# Side-chain chemistry at a nanobody interface with an S4 domain protein

A site that mixes exposed nonpolar groups, loop backbone and charges of both signs poses a problem of balance: a binder must cover the first without stranding the others away from water or a polar partner. Here such a site lies on an RNA-binding S4 domain-containing protein from Burkholderiales, and the binder is a nanobody.

Target sequence: MEKENVRIDKWLWAARFFKTRSLAQDAVERGRVRIGGEPVKPARAVKMNDRIMIDNGSDRWEVIVAAISGSRGPAPVARTLYFETDESIARRENDKAARRLYPEPSMDIKGRPTKRDRRAMERVGEE

Starting nanobody: QVQLQESGGGLVQAGGSLRLSCAASGYTKIFELMAWYRQAPGKEREFVAAINTGGLTKYADSVKGRFTISRDNAKNTVYLQMNSLKPEDTAVYYCAAWVFSNGDASEYWGQGTQVTVSS

Predicted starting complex, target first:
Amino acid sequence: MEKENVRIDKWLWAARFFKTRSLAQDAVERGRVRIGGEPVKPARAVKMNDRIMIDNGSDRWEVIVAAISGSRGPAPVARTLYFETDESIARRENDKAARRLYPEPSMDIKGRPTKRDRRAMERVGEE
Amino acid sequence: QVQLQESGGGLVQAGGSLRLSCAASGYTKIFELMAWYRQAPGKEREFVAAINTGGLTKYADSVKGRFTISRDNAKNTVYLQMNSLKPEDTAVYYCAAWVFSNGDASEYWGQGTQVTVSS
């Protein structure tokens, strides 16, 4: 199968880790996207089975490239482009749980949760 | 026109095994991602397992250690080996396949095959 080279910034946008190509490019340029522990250039071509660390500002993700596409489809299609590692899933869930128990100082007055209010706050990061 | 056809379903006692197959016709290139989903009566369709062209696999937690997905790229065929079957595995099993090329994403589904696990 012949595939056009897809830049990592374009792939990140296609996979819906960033809302725009410019945001994806900026994140890569700032070292928020890493392969093998090292920052990459925005034009780096994505390869099947690449293991990518992504810091999107809210969460840190670790994913493995399952398919290569430069097209941004609906969210269900975008989710087929990668598999999130079990370690990444666990880390994100642990981080969200810790925030509910120990709110950061930057949270405003609504950061003093009731038991019910904390569950409503956990739906974050999907785009 | 692309068609996916599942086979290998049937009735099996709990603890038994089945092997599902899904063969593609009308498509001469390799699907980049292939997967199995299932739907039990009264429930939403749920993910079971997926495999890409490089052999990377992902499984739903409920089937890890019991089910094995594999593929034959030359035949555009995906398999699901189901061991240690439980009544909860009873469902219609669907094959799915994806192609991502030239700025397009194409998604194909089979008609499904029934798997029934009796106690």

All structures and outcomes below are computed predictions, untested by experiment. Each round modifies the baseline, the best design so far. Numbering is sequential along each chain.

## CDR1 and CDR3

The first round makes the CDR1 change Leu33Ile, and predicted binding is far stronger. Leucine rests against target Thr80 and Phe83, whereas isoleucine meets Ala66 and Ala67 in a shifted pose. Binder Asn52 trades target Met48 for Ala66, and binder Phe100 reaches target Val77. Branching nearer the backbone may let the whole surface seat better. This variant becomes the baseline.

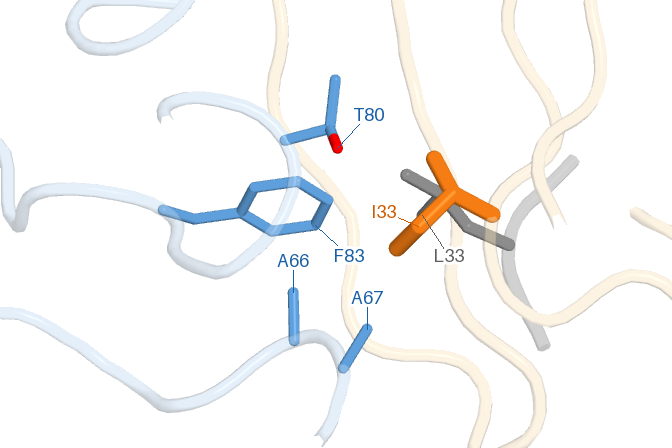
Leu33Ile, with the old side chain in gray, the new in orange, and target Ala66, Ala67, Thr80 and Phe83 in blue. The close-ups each come from a single predicted structure, whose polar contacts are dashed; the description keeps to bonds found in a majority of the models.

Ser101Asn, in CDR3, leaves predicted binding essentially unchanged. Serine has no steady partner, and asparagine only grazes target Lys3 and Ser71, while binder Phe100 loses target Val77. Serine stays.

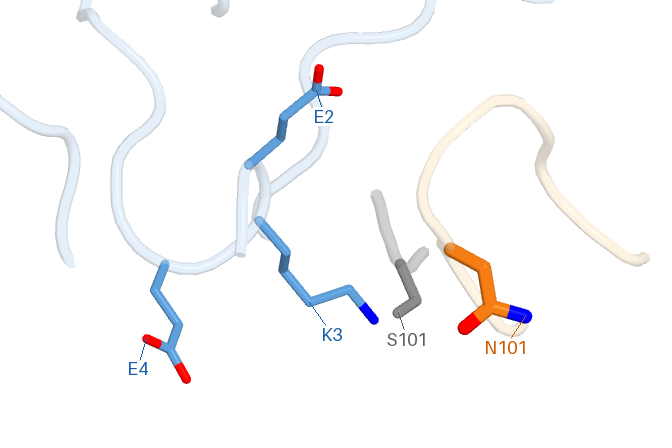
Ser101Asn beside target Glu2, Lys3 and Glu4.

## CDR2 and CDR3 against the target's strands and loop

Together, the CDR2 changes Leu56Ser and Lys58Ile are expected to reduce affinity greatly. In the baseline, Leu56 covers target Ile64 and Phe83. Binder Lys58 lies along target Phe83, hydrogen-bonds to the Glu84 backbone and forms a salt bridge with Asp86. The variant cannot be placed reliably; lost nonpolar cover, lost polar bonds or both could be responsible.

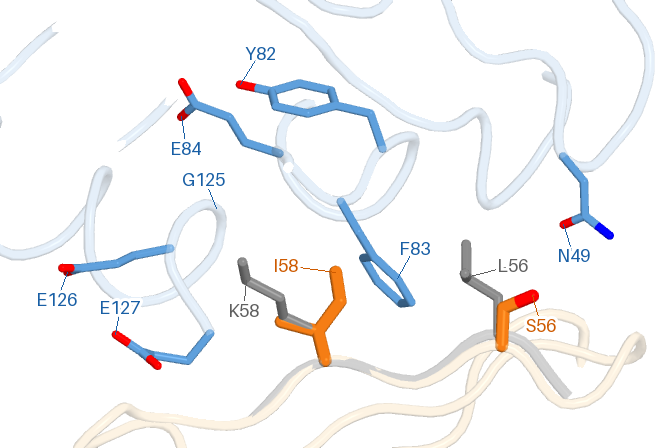
Leu56Ser and Lys58Ile overlaid on the baseline pose, near target Asn49, Tyr82, Phe83 and Glu84.

In CDR3, Phe100Met with Gly103Arg underperforms severely in silico. The original ring contacts target Ala67, Ser69, Val77 and Leu81, and the glycine backbone bonds to target Ser71. No dependable binding mode emerges. Methionine may fill the ring's space poorly, or arginine may disturb the loop, but this round cannot separate the two.

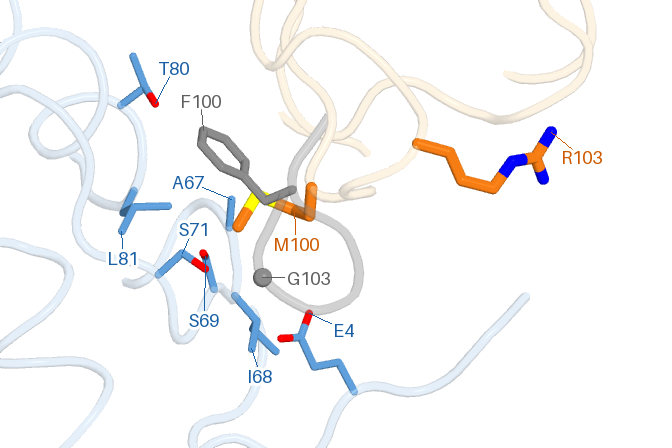
Phe100Met and Gly103Arg overlaid on the baseline pose, with target Ala67, Ser69, Ser71 and Leu81.

Pairing Ala50Leu in CDR2 with Phe100Asp has a strongly negative predicted effect. Binder Ala50 normally touches target Phe83, and the variant's placement is uncertain. Leucine adds bulk there, while aspartate brings a charge to the largely nonpolar patch that held the ring. Either could be costly.

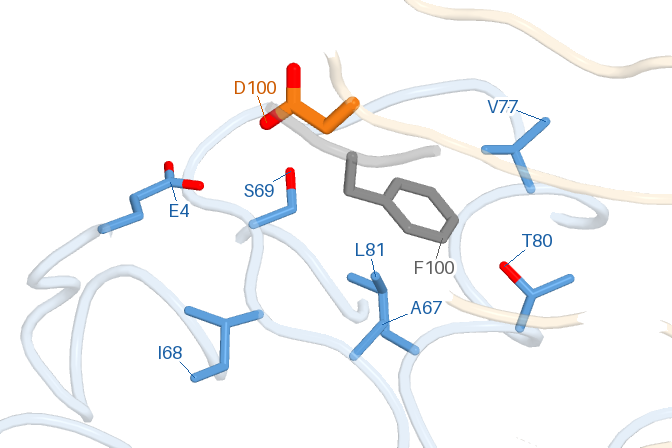
Phe100Asp overlaid on the baseline pose, among target Ala67, Ser69, Val77 and Leu81.

Ala50Val alone is predicted to weaken binding sharply. Alanine's methyl group fits against target Phe83, but valine yields no convincing complex, suggesting little room for a branched side chain.

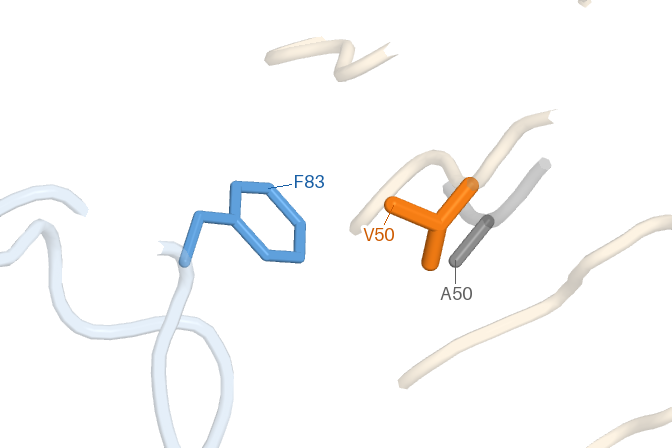
Ala50Val beside target Phe83.

With Lys58Leu, predicted binding is much weaker, and the nanobody's orientation is unresolved. Leucine could in principle still cover target Phe83, but cannot bond to Glu84 or pair with Asp86. The lysine's charged tip therefore appears important.

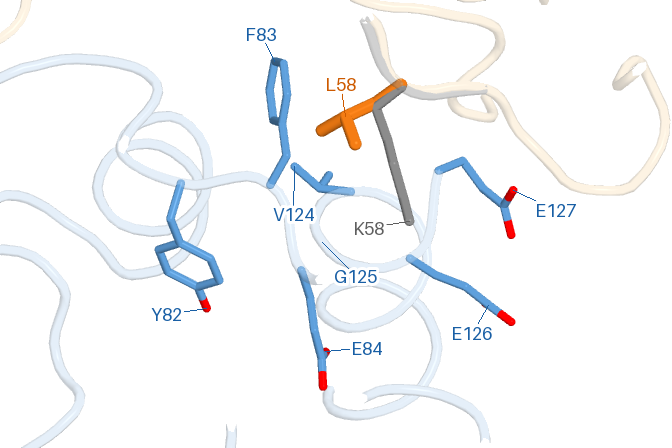
Lys58Leu overlaid on the baseline pose, near target Tyr82, Phe83 and Glu84.

## The margins of CDR1 and CDR2

The CDR1 change Glu32Val is expected to reduce affinity greatly. Baseline Glu32 only brushes target Ala67 and Ile68, and the variant has no reliable pose, so contacts do not explain the loss. The starting design's salt bridge from Glu32 to target Lys3 hints that charge matters.

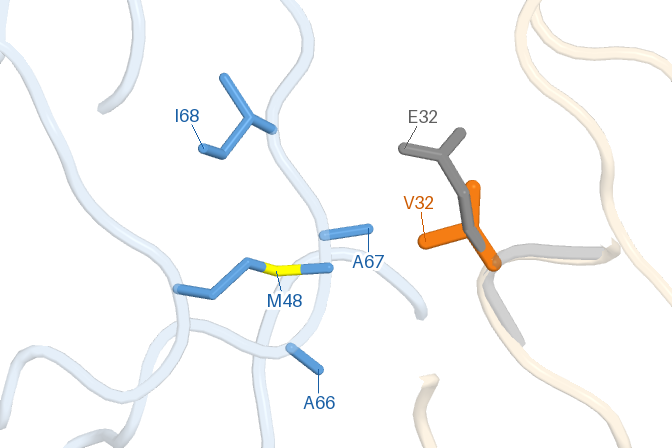
Glu32Val overlaid on the baseline pose, with target Met48, Ala66, Ala67 and Ile68.

For Tyr59His in CDR2, the predicted effect is neutral. Neither ring holds a lasting contact with the target, and tyrosine is retained.

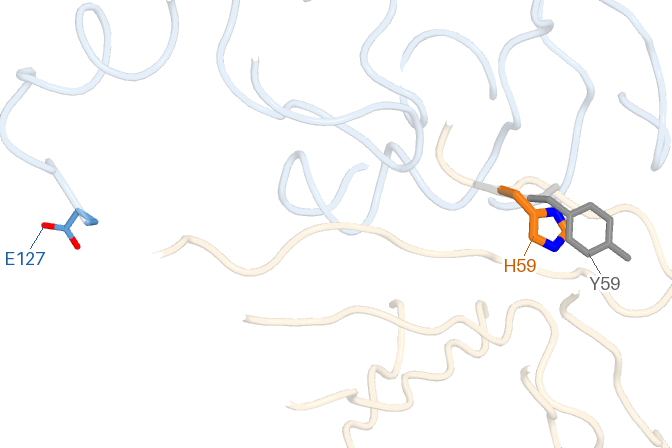
Tyr59His with target Glu127.

Glu32Lys combined with Tyr59Ala underperforms by a wide margin in silico. Neither original residue makes much contact, yet the variant finds no clear placement. Repulsion from target Lys3 is plausible, although removing the ring at binder position 59 may also contribute.

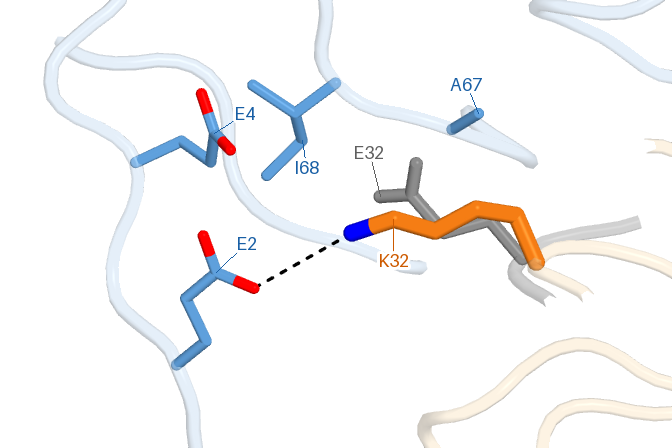
Glu32Lys near target Glu2, Glu4, Ala67 and Ile68.

Thr57Leu is predicted to weaken binding severely. Threonine merely skims target Phe83, and leucine gives no trustworthy complex. Contacts offer little explanation; threonine may help shape CDR2 between binder Leu56 and Lys58. The baseline still carries only Leu33Ile.

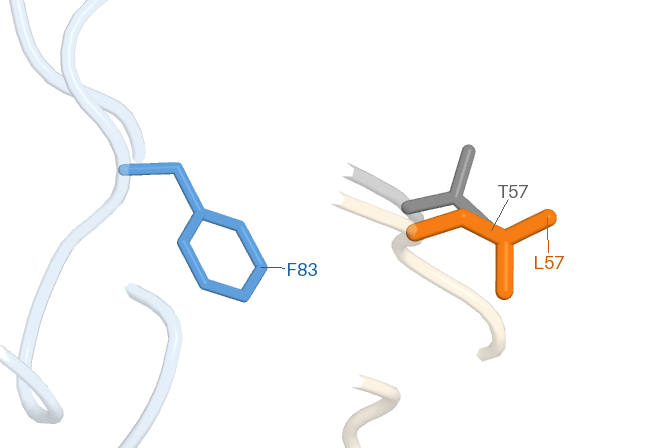
Thr57Leu beside target Phe83.

## The target's helix and N-terminal segment

Trp98Tyr, in CDR3, is expected to enhance affinity. Tryptophan contacts target Thr80, whereas tyrosine meets both Thr80 and Val77, and binder Glu107 also settles against that valine. The smaller ring seems to fit this helical surface better. The change is carried forward.

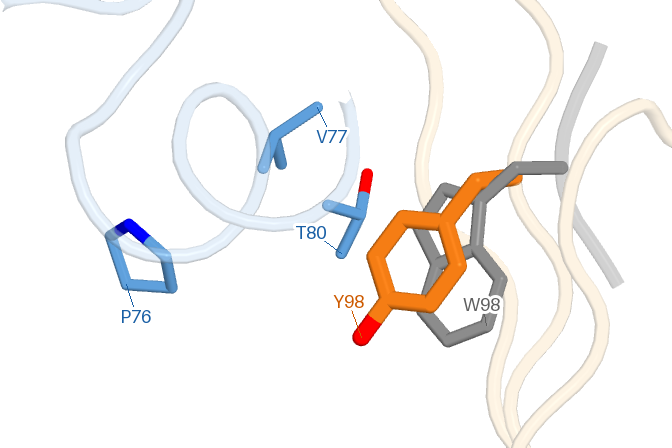
Trp98Tyr with target Pro76, Val77 and Thr80.

Introduced together, Glu32Asp and Gly103Asp outperform the baseline in silico. Where Glu32 just touched target Ala67, Asp32 forms a salt bridge with target Lys3. Asp103 gives up glycine's backbone bond to target Ser71 and keeps only a glancing contact. Meanwhile, the backbone of binder Ser101 gains hydrogen bonds to target Ser69 and Gly70, and binder Asn52 regains target Met48. The benefit could come from either change, and both enter the baseline.

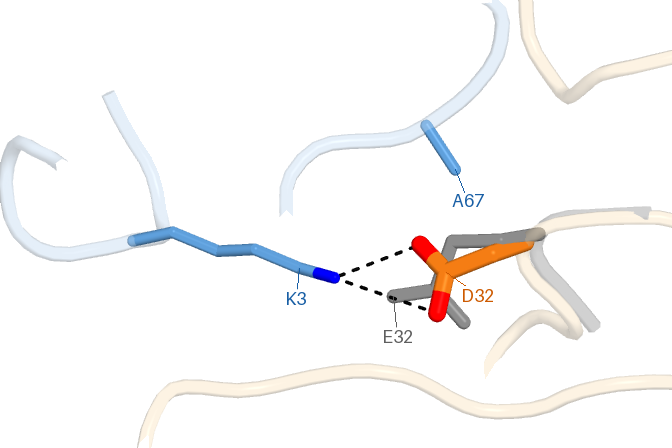
Glu32Asp with target Lys3 and Ala67.

The predicted effect of Tyr98Phe with Asn102Arg is strongly negative. Phenylalanine keeps the contacts with target Val77 and Thr80. Arginine replaces asparagine's hydrogen bond to target Glu4 with packing against Glu4 and Val6. Binder Ser101 loses its backbone bonds to target Ser69 and Ser71, and binder Asn52 leaves target Met48. Arginine may displace CDR3, but a role for the missing tyrosine hydroxyl cannot be excluded. Neither change is kept.

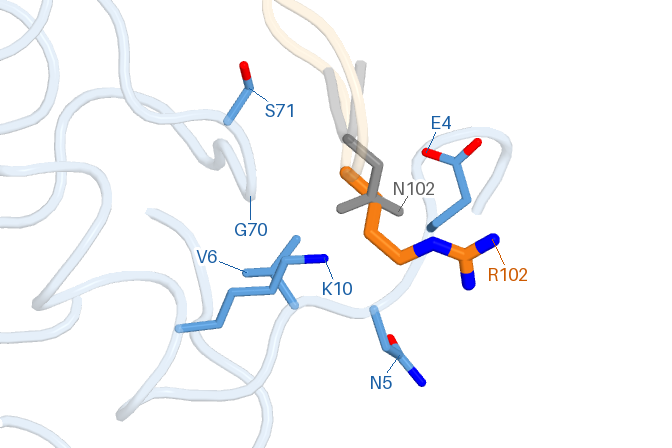
Asn102Arg among target Glu4, Val6, Lys10 and Ser71.

## The surface around target Phe83

Ala50Leu, now on its own, is predicted to weaken binding. Leucine still touches target Phe83, and binder Asn102 gains a hydrogen bond to target Lys10. However, binder Asn52 and Leu56 lose their packing against target Ala66 and Ile64, respectively, and binder Lys58 loses its bond to target Glu84. The extra bulk probably props CDR2 away. The penalty is milder than valine's, though the baselines differ, and alanine stays.

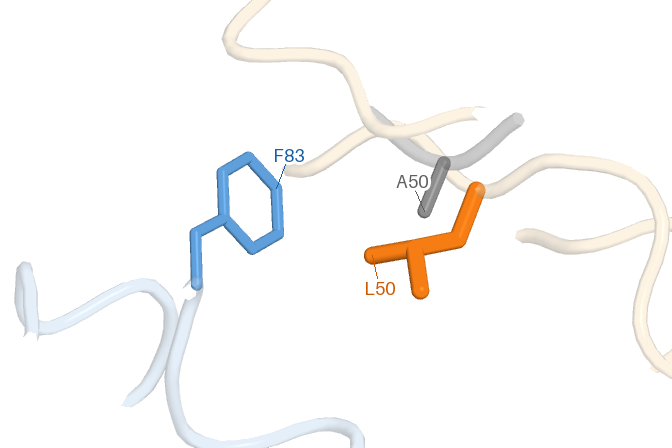
Ala50Leu beside target Phe83.

## The interface as a whole

The best design combines Glu32Asp, Leu33Ile, Trp98Tyr and Gly103Asp, and its predicted binding is far stronger than that of the starting nanobody.

Final sequence: QVQLQESGGGLVQAGGSLRLSCAASGYTKIFDIMAWYRQAPGKEREFVAAINTGGLTKYADSVKGRFTISRDNAKNTVYLQMNSLKPEDTAVYYCAAYVFSNDDASEYWGQGTQVTVSS

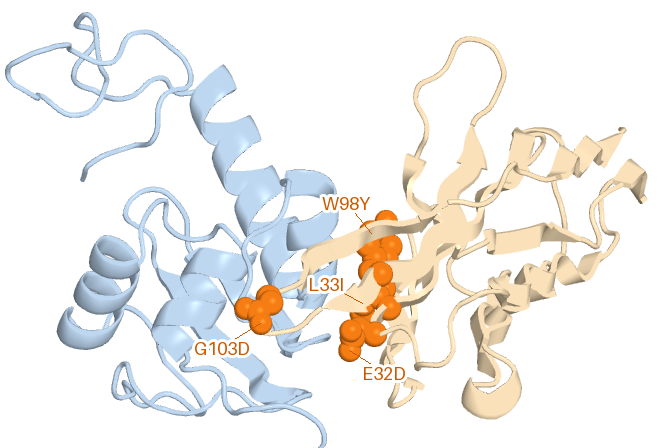
The final complex, with the target in pale blue, the binder in pale orange and side chains that differ from the start as orange spheres.

The predictions favor closely fitted nonpolar groups in two regions. Binder Ala50, Leu56 and the stem of Lys58 gather around target Phe83, with position 50 best kept small. Binder Ile33 and the aromatic Tyr98 and Phe100 together cover target Ala66, Ala67 and the helix bearing Val77, Thr80 and Leu81.

Around these patches, they favor complementary polar groups: binder Lys58 and framework Lys64 facing target Asp86, and an acid at binder position 32 facing target Lys3. Hydrogen bonds complete the modelled interface, from binder Asn52 to target Ala66, binder Asn102 to target Glu4, and the binder Ser101 backbone to the target's Ser69–Ser71 loop.

They disfavor added bulk at binder position 50, leucine at 57 and loss of the charge at 32 or 58. Replacing Phe100 or Leu56, or placing arginine at 102 or 103, also looks risky, although that evidence comes only from paired changes.